User: The target is ribosomal silencing factor RsfS.

Target sequence: MAGVSGDTELIKNMIVSIIDQNKGHDIVTFDVQNKTIIAKYMIIASGDSSRHVKALAEHVIKSLKPHDKADVEGMDEGNWVIVNFQGIMVHIFRPEVREYYKIEELWN

Starting binder: SLLEELKKLLEEAEEKVEKAEEFMEKLKKEKKRRKKKKKKKKDDDDDDDDDDYYKGGPSFKSFYGFLYNLLQRLKNYVPVLKEAIEALQ

This is the structural model for those sequences.
């Protein structure tokens, strides 16, 4: 087992691939390891509807279960779901909610 | 020139502070809204012991804390940049 950031990067890439395969769109990743001690990567993506957002989050969570448990918040509404796994923060939005917050502008 | 670079950095820092403050206000309202949706009757303590993957744990709180620290760092840099610019004229 690789004990360096390589494993986290591989899991990040897997999450991006899962979101993409399930028709998530506008997928952006940020390497935030040098900006904080609480996260290594941030992934931001959109789903077309609350149901689609929830489905994307479900696929991500399912892929992570064999590795470890993930923290999930916002699933009941599906407007903005946050999945936190081992220093990877995944944000899945409906497009209008993403536009309202403009979360990625903070990482420019 | 060094002066022009510092002025550009100051402008960028001030803009990020403003955006982060606006974002934090929106986030504070969203945090309250998510807590109100959890106003399910709990019969005993403040232990929010829903073992529910979909409601999660402190993901939102951790993100808020990260942004708060970033904002404080930026606010500490702004006066330093202003003093450096004044020293160069």
């Amino acid at each position: 087992m690789a004990g360096v950031s390589g494993d986290t990067e591989l899991i990040k890439n897997m999450i991006v691939s899962i979101i993409d395969q399930n028709k998530g769109h506008d997928i952006v990743t940020f390497d935030v390891q040098n900006k904080t001690i609480i996260a290594k990567y941030m992934i931001i993506a959109s789903g077309d509807s609350s149901r689609h957002v929830k489905a994307l989050a479900e696929h991500v969570i399912k892929s992570l279960k064999p590795h470890d448990k993930a923290d999930v918040e916002g699933m009941d509404e599906g407007n903005w779901v946050i999945v936190n796994f081992q220093g990877i923060m995944v944000h899945i939005f409906r497009p209008e909610v993403r536009e309202y917050y403009k979360i990625e502008e903070l990482w420019n | 020139s060094l002066l022009e670079e510092l002025k550009k950095l100051l402008e960028e820092a001030e803009e990020k502070v403003e955006k982060a403050e606006e974002f934090m206000e929106k986030l504070k309202k969203e945090k309250k809204r998510r807590k109100k949706k959890k106003k399910k009757k709990k019969d005993d303590d403040d232990d929010d012991d829903d073992d529910d993957y979909y409601k999660g744990g402190p993901s939102f709180k951790s993100f808020y804390g990260f942004l708060y620290n970033l904002l404080q760092r930026l606010k500490n840099y702004v006066p330093v940049l202003k003093e450096a610019i004044e020293a160069l004229q």

Reply: Every structure and outcome here is computed rather than measured, with each effect drawn from comparing predicted interfaces.

User: The first candidate gives the binder glycine in place of Lys26, glutamine in place of Arg34, arginine in place of Tyr54 and asparagine in place of Gly56. How does it fare?

Reply: It is predicted to bind worse. Neither it nor the starting design docks reliably, so contacts cannot explain these first-helix and loop changes. The start remains the incumbent.

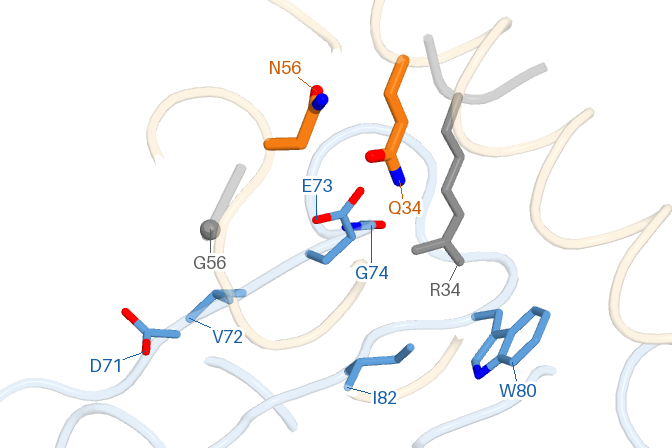
Glutamine in place of Arg34 and asparagine in place of Gly56 with target Glu73 and Trp80, old side chains in gray, new in orange and target residues in blue. Only one of the repeated predictions is pictured each time, with dashes for its possible hydrogen bonds; the text goes by what most predictions agree on, which may be fewer bonds.

User: What about histidine in place of Phe23 and valine in place of Phe63?

Reply: The pair is inferior by the score. Each helix loses a phenylalanine, but the binder's placement stays too uncertain to say why that matters.

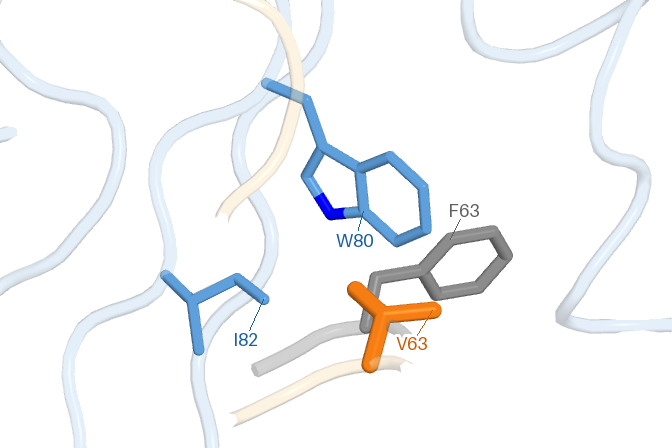
Valine in place of Phe63, with target Trp80 and Ile82.

User: And tyrosine in place of Phe23, with arginine in place of Tyr53?

Reply: These are predicted to diminish binding. The helix gains a hydroxyl and the loop a charge, again without a trustworthy pose to interpret.

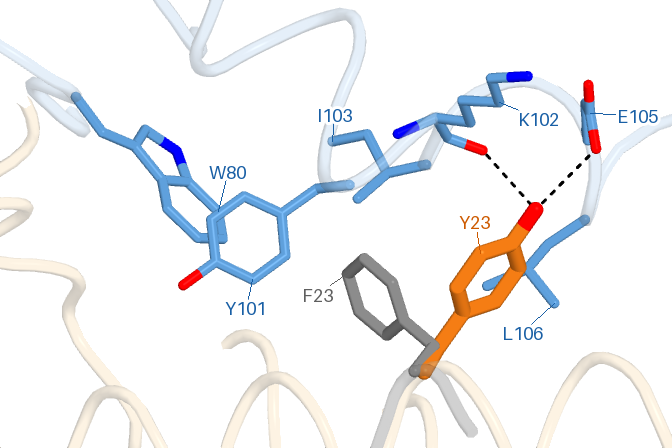
Tyrosine in place of Phe23, with target Tyr101, Ile103 and Leu106.

User: Suppose we put arginine in place of Leu27, glutamate in place of Arg33, proline in place of Gly56 and proline in place of Leu67?

Reply: The modelled interface deteriorates. Proline may disrupt the second helix at position 67, though docking remains unresolved and no mutation is isolated.

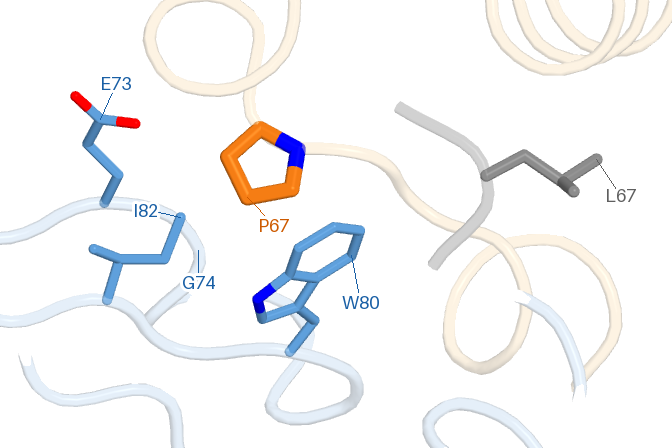
Proline in place of Leu67, with target Trp80 and Ile82.

User: How about aspartate in place of Lys55 and leucine in place of Phe66?

Reply: The modelled interface improves, making this the incumbent. A credible pose emerges, with Leu66 on the second helix nestled against target Thr36, Met89 and Trp107, while Asp55 in the loop only grazes target Val72. Leucine may suit this largely nonpolar patch better than a rigid ring, but the two mutations share the credit.

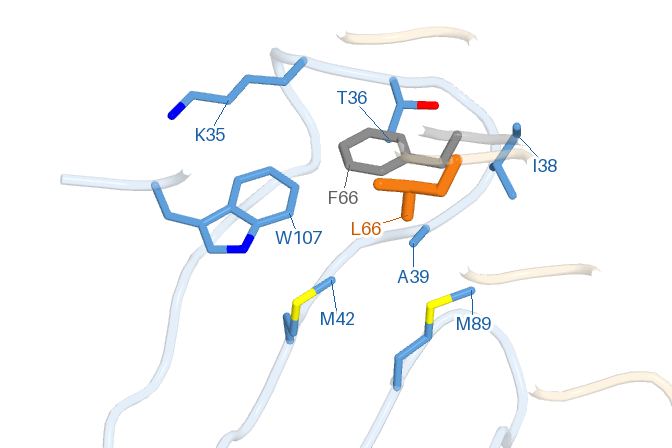
Leucine in place of Phe66, with target Thr36, Met89 and Trp107.

User: What does arginine in place of Tyr54 do alone?

Reply: Predicted binding is essentially unchanged, so the incumbent stays. Both residues rest against target Lys69 and make backbone hydrogen bonds with target Ala70 and Val72. Arginine adds a salt bridge to target Asp71 and a hydrogen bond to target Lys69's backbone, but binder Leu66 loses target Met89, perhaps cancelling the gain.

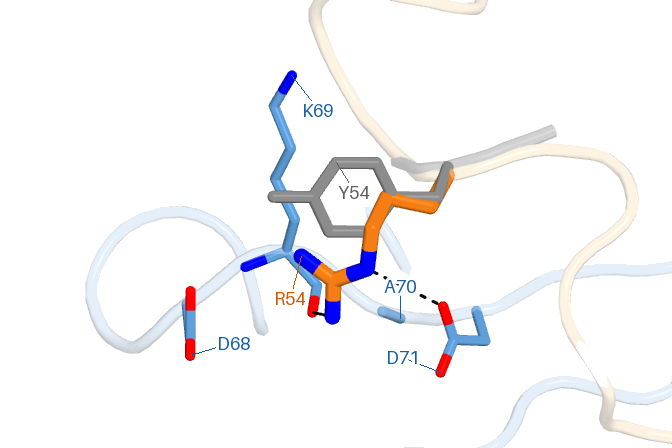
Arginine in place of Tyr54, with target Lys69, Ala70 and Asp71.

User: And valine in place of Phe23?

Reply: It is predicted to boost binding greatly and becomes the incumbent. Phenylalanine lay against target Tyr101, Ile103 and Leu106, whereas valine merely brushes the first two. The binder shifts, giving up salt bridges to target Asp76 and Glu77, while its Lys16 and Lys19 gain hydrogen bonds to the backbone of target Glu105 and Tyr101, respectively. The smaller side chain probably lets the first helix settle more favorably.

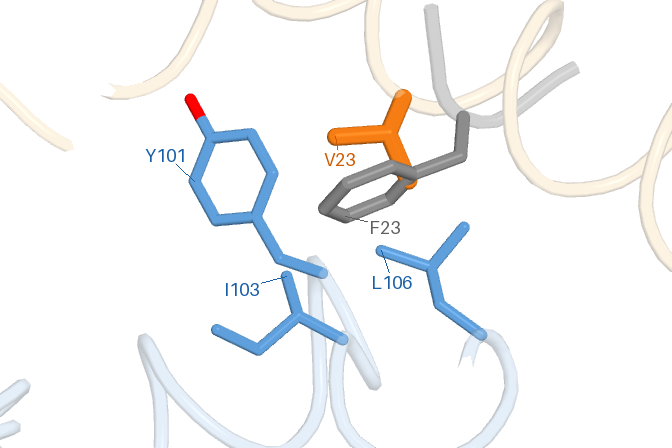
Valine in place of Phe23, with target Tyr101, Ile103 and Leu106.

User: What follows from glycine in place of Lys26, arginine in place of Lys38, alanine in place of Lys42 and threonine in place of Pro58?

Reply: This candidate is predicted to bind worse. Glycine forfeits Lys26's packing on target Tyr100 and Tyr101 and its hydrogen bond to the former's backbone. Threonine gives up most of proline's contact around target Trp80, while positions 38 and 42 scarcely participate. The pose shifts, undoing the hydrogen bonds just gained by binder Lys16 and Lys19, which may contribute.

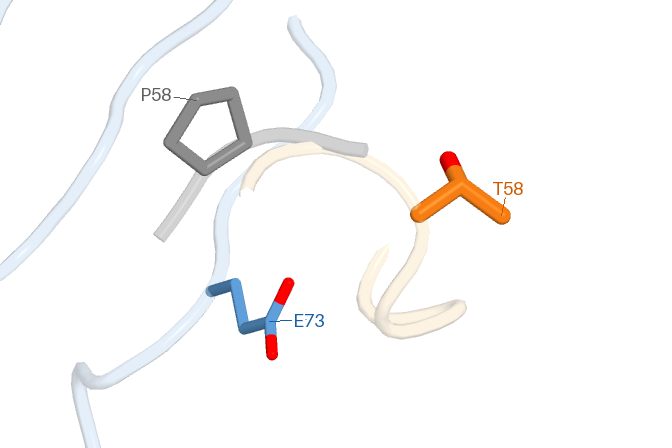
Threonine in place of Pro58, with target Glu73.

User: Consider glutamine in place of Arg34, arginine in place of Tyr54, isoleucine in place of Pro58 and threonine in place of Ser59.

Reply: The set is superior by the score and takes over as incumbent. Contacts do not explain it: none of the new residues steadily touches the target, and Pro58's packing on target Glu73, Gly74, Trp80 and Ile82 disappears.

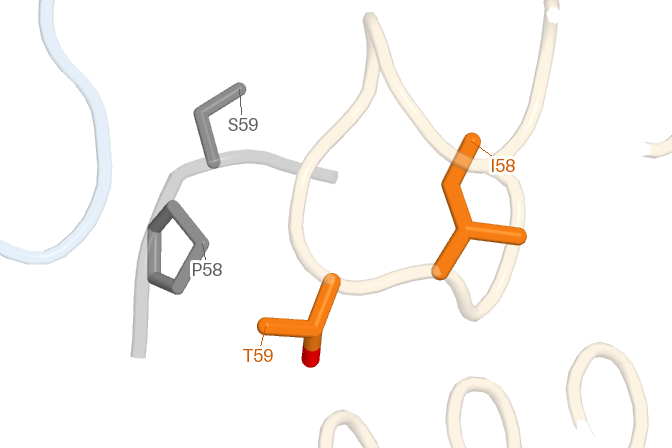
Isoleucine in place of Pro58 and threonine in place of Ser59, with no target residue close enough to draw.

User: What of lysine in place of Glu30, proline in place of Phe60, proline in place of Leu66 and phenylalanine in place of Leu70?

Reply: The modelled interface deteriorates sharply, and no dependable pose remains. Glu30 was peripheral, but Phe60 covered target Trp80 and Ile82, and both leucines met target Trp107. Changing these hydrophobic anchors together, with a proline inside the second helix, plausibly dismantles the binding face.

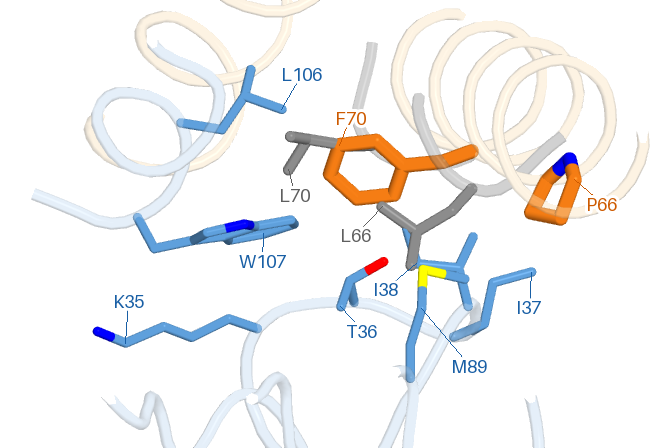
Proline in place of Leu66 and phenylalanine in place of Leu70, with target Lys35, Met89 and Trp107.

User: And asparagine in place of Lys16 with tyrosine in place of Arg73?

Reply: Predicted binding is far worse. Lys16 lay along target Leu106 and hydrogen-bonded to the backbone of target Glu105 and Asn108, whereas the shorter asparagine only skims that leucine. On the second helix, tyrosine loses Arg73's packing and hydrogen bond at target Lys35. Long, flexible hydrogen-bond donors seem suited to both edges.

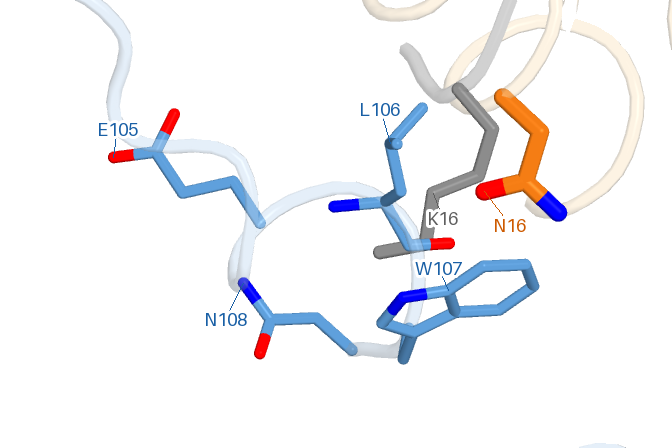
Asparagine in place of Lys16, with target Glu105, Leu106 and Asn108.

User: What if tyrosine in place of Arg73 comes with lysine in place of Asp51?

Reply: That is predicted to diminish binding. Loop position 51 has no lasting target contact either way. Tyrosine again lets go of target Lys35, and binder Asn69 and Leu70 lose contacts with the same target loop, suggesting that arginine helps secure it.

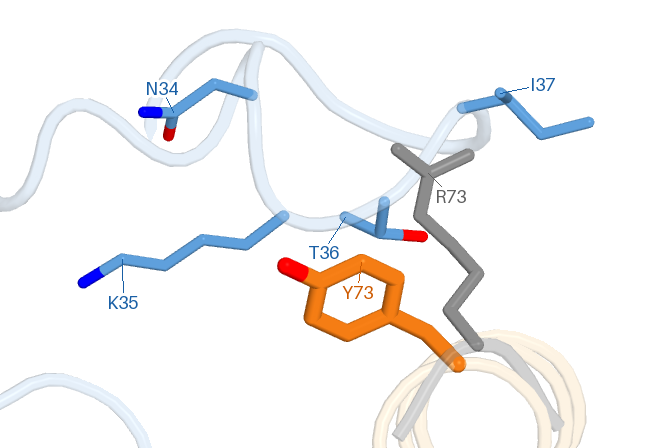
Tyrosine in place of Arg73, with target Lys35, Thr36 and Ile37.

User: How about proline in place of Glu30, tryptophan in place of Phe63, isoleucine in place of Leu66 and threonine in place of Arg73?

Reply: The candidate is far inferior by the score and no longer docks convincingly. Phe63 filled a pocket including target Met42, Trp80, Ile82, Met89 and Ile103. Tryptophan may crowd it, isoleucine may fit the neighboring patch poorly, and proline may kink the first helix. With Arg73 also gone, the causes are inseparable.

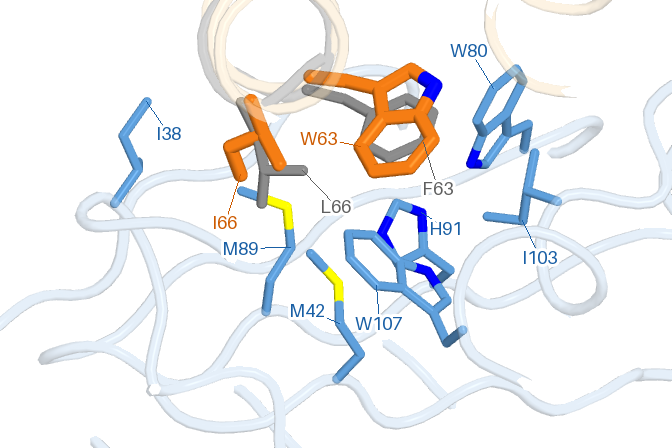
Tryptophan in place of Phe63 and isoleucine in place of Leu66, with target Met42, Trp80 and Met89.

User: And alanine in place of Lys26 with glutamine in place of Asn69?

Reply: The modelled interface deteriorates. Alanine keeps contact with target Tyr101 but loses Tyr100. Glutamine still packs against the target loop, yet lacks Asn69's hydrogen bonds to target Thr36 and the Ile37 backbone. One side chain appears too short for its partners, the other too long.

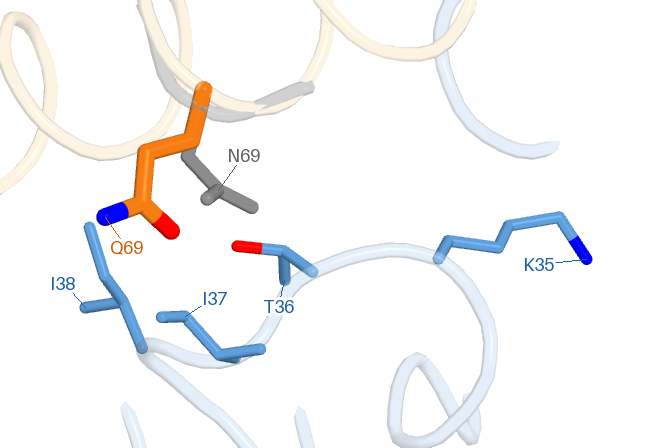
Glutamine in place of Asn69, with target Thr36, Ile37 and Ile38.

User: What does alanine in place of Ser62 do?

Reply: It is predicted to bind worse. Near the start of the second helix, serine hydrogen-bonds to target Glu73 and Asn84. Alanine cannot, and the backbone bonds from binder positions 61 and 62 to target Glu73 also vanish. New salt bridges elsewhere do not compensate, so the hydroxyl likely helps position this helix.

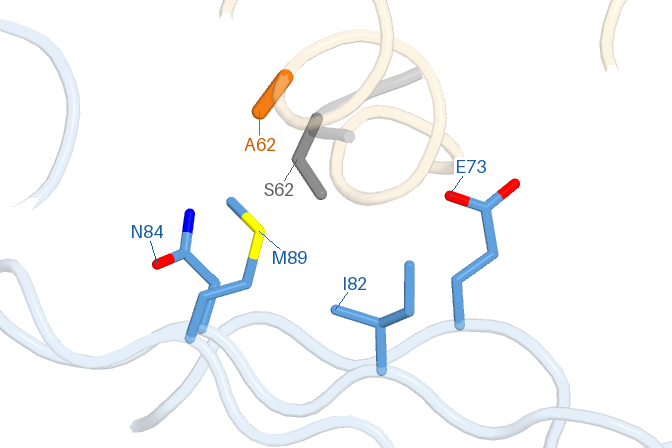
Alanine in place of Ser62, with target Glu73 and Asn84.

User: Take tryptophan in place of Lys19, leucine in place of Lys26, methionine in place of Phe60 and tyrosine in place of Leu67.

Reply: Together they are inferior by the score, and the pose moves. Tryptophan loses Lys19's salt bridge to target Glu105, leucine keeps Lys26's packing without its hydrogen bond, and methionine retains only target Trp80 from Phe60's partners. Tryptophan and tyrosine form hydrogen bonds to the backbone of target Tyr100 and Tyr101, respectively, apparently too little to compensate.

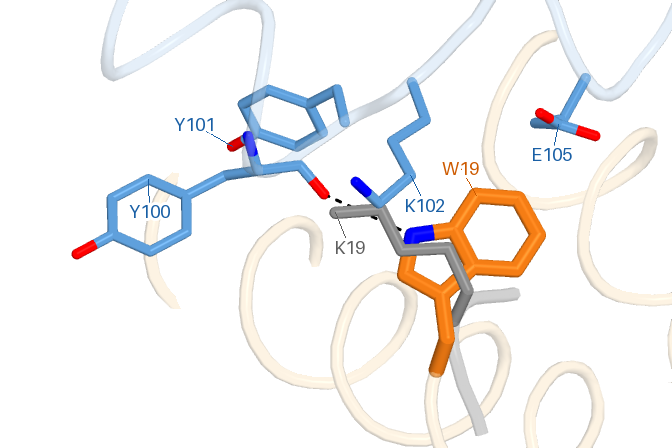
Tryptophan in place of Lys19, with target Tyr100, Lys102 and Glu105.

User: What about lysine in place of Phe60, histidine in place of Lys61, tyrosine in place of Ser62 and phenylalanine in place of Asn69?

Reply: The modelled interface deteriorates greatly. Lysine keeps Phe60's partners, but positions 61 and 62 lose their hydrogen bonds to target Glu73, and phenylalanine abandons Asn69's hold on the target loop. Binder Phe63 also slips from target Ile82 and Leu106. Rings probably fit poorly where small polar residues anchored the helix.

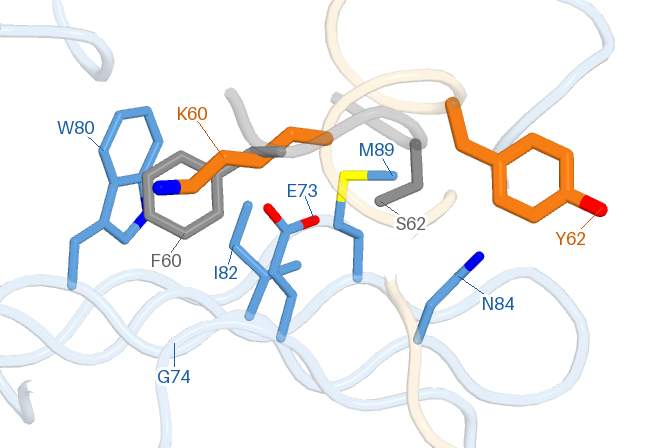
Lysine in place of Phe60 and tyrosine in place of Ser62, with target Glu73, Trp80 and Asn84.

User: Which design is best overall, and what does this target want?

Reply: The best carries Val23, Gln34, Arg54, Asp55, Ile58, Thr59 and Leu66. It is predicted to bind far better than the start, with a confidently modelled interface.

Its sequence: SLLEELKKLLEEAEEKVEKAEEVMEKLKKEKKRQKKKKKKKKDDDDDDDDDDYRDGGITFKSFYGLLYNLLQRLKNYVPVLKEAIEALQ

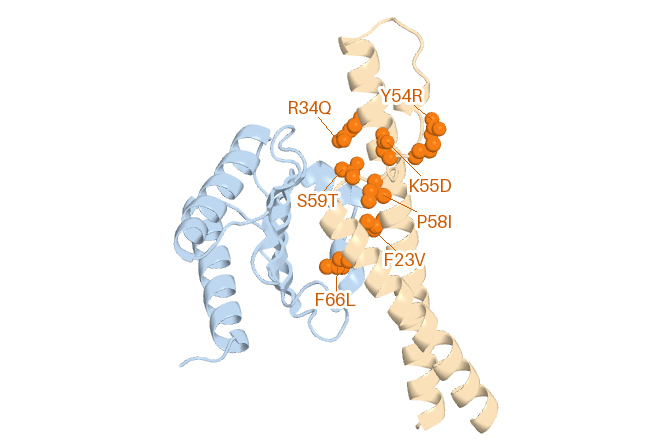
The whole final complex, with the target pale blue, the binder pale orange and side chains differing from the start as orange spheres.

The predictions favor a hydrophobic center of binder Phe60, Phe63 and leucines 27, 66, 67 and 70, covering the target's strands around Trp80 and Met89 and its helical residues Tyr101, Leu106 and Trp107. At binder position 23, they prefer compact valine to phenylalanine.

Around that center, they favor small polar groups, with binder Ser62 meeting target Glu73 and Asn84, and binder Asn69 meeting target Thr36 and Ile37. Long, positive side chains at binder positions 16, 19, 26 and 73 reach the target's backbone, although their individual contributions are not isolated.

They disfavor removing the Ser62 hydroxyl and, judging from combined mutations, helical prolines, shortened lysines at 16 or 26, and aromatic rings at 62, 69 or 73.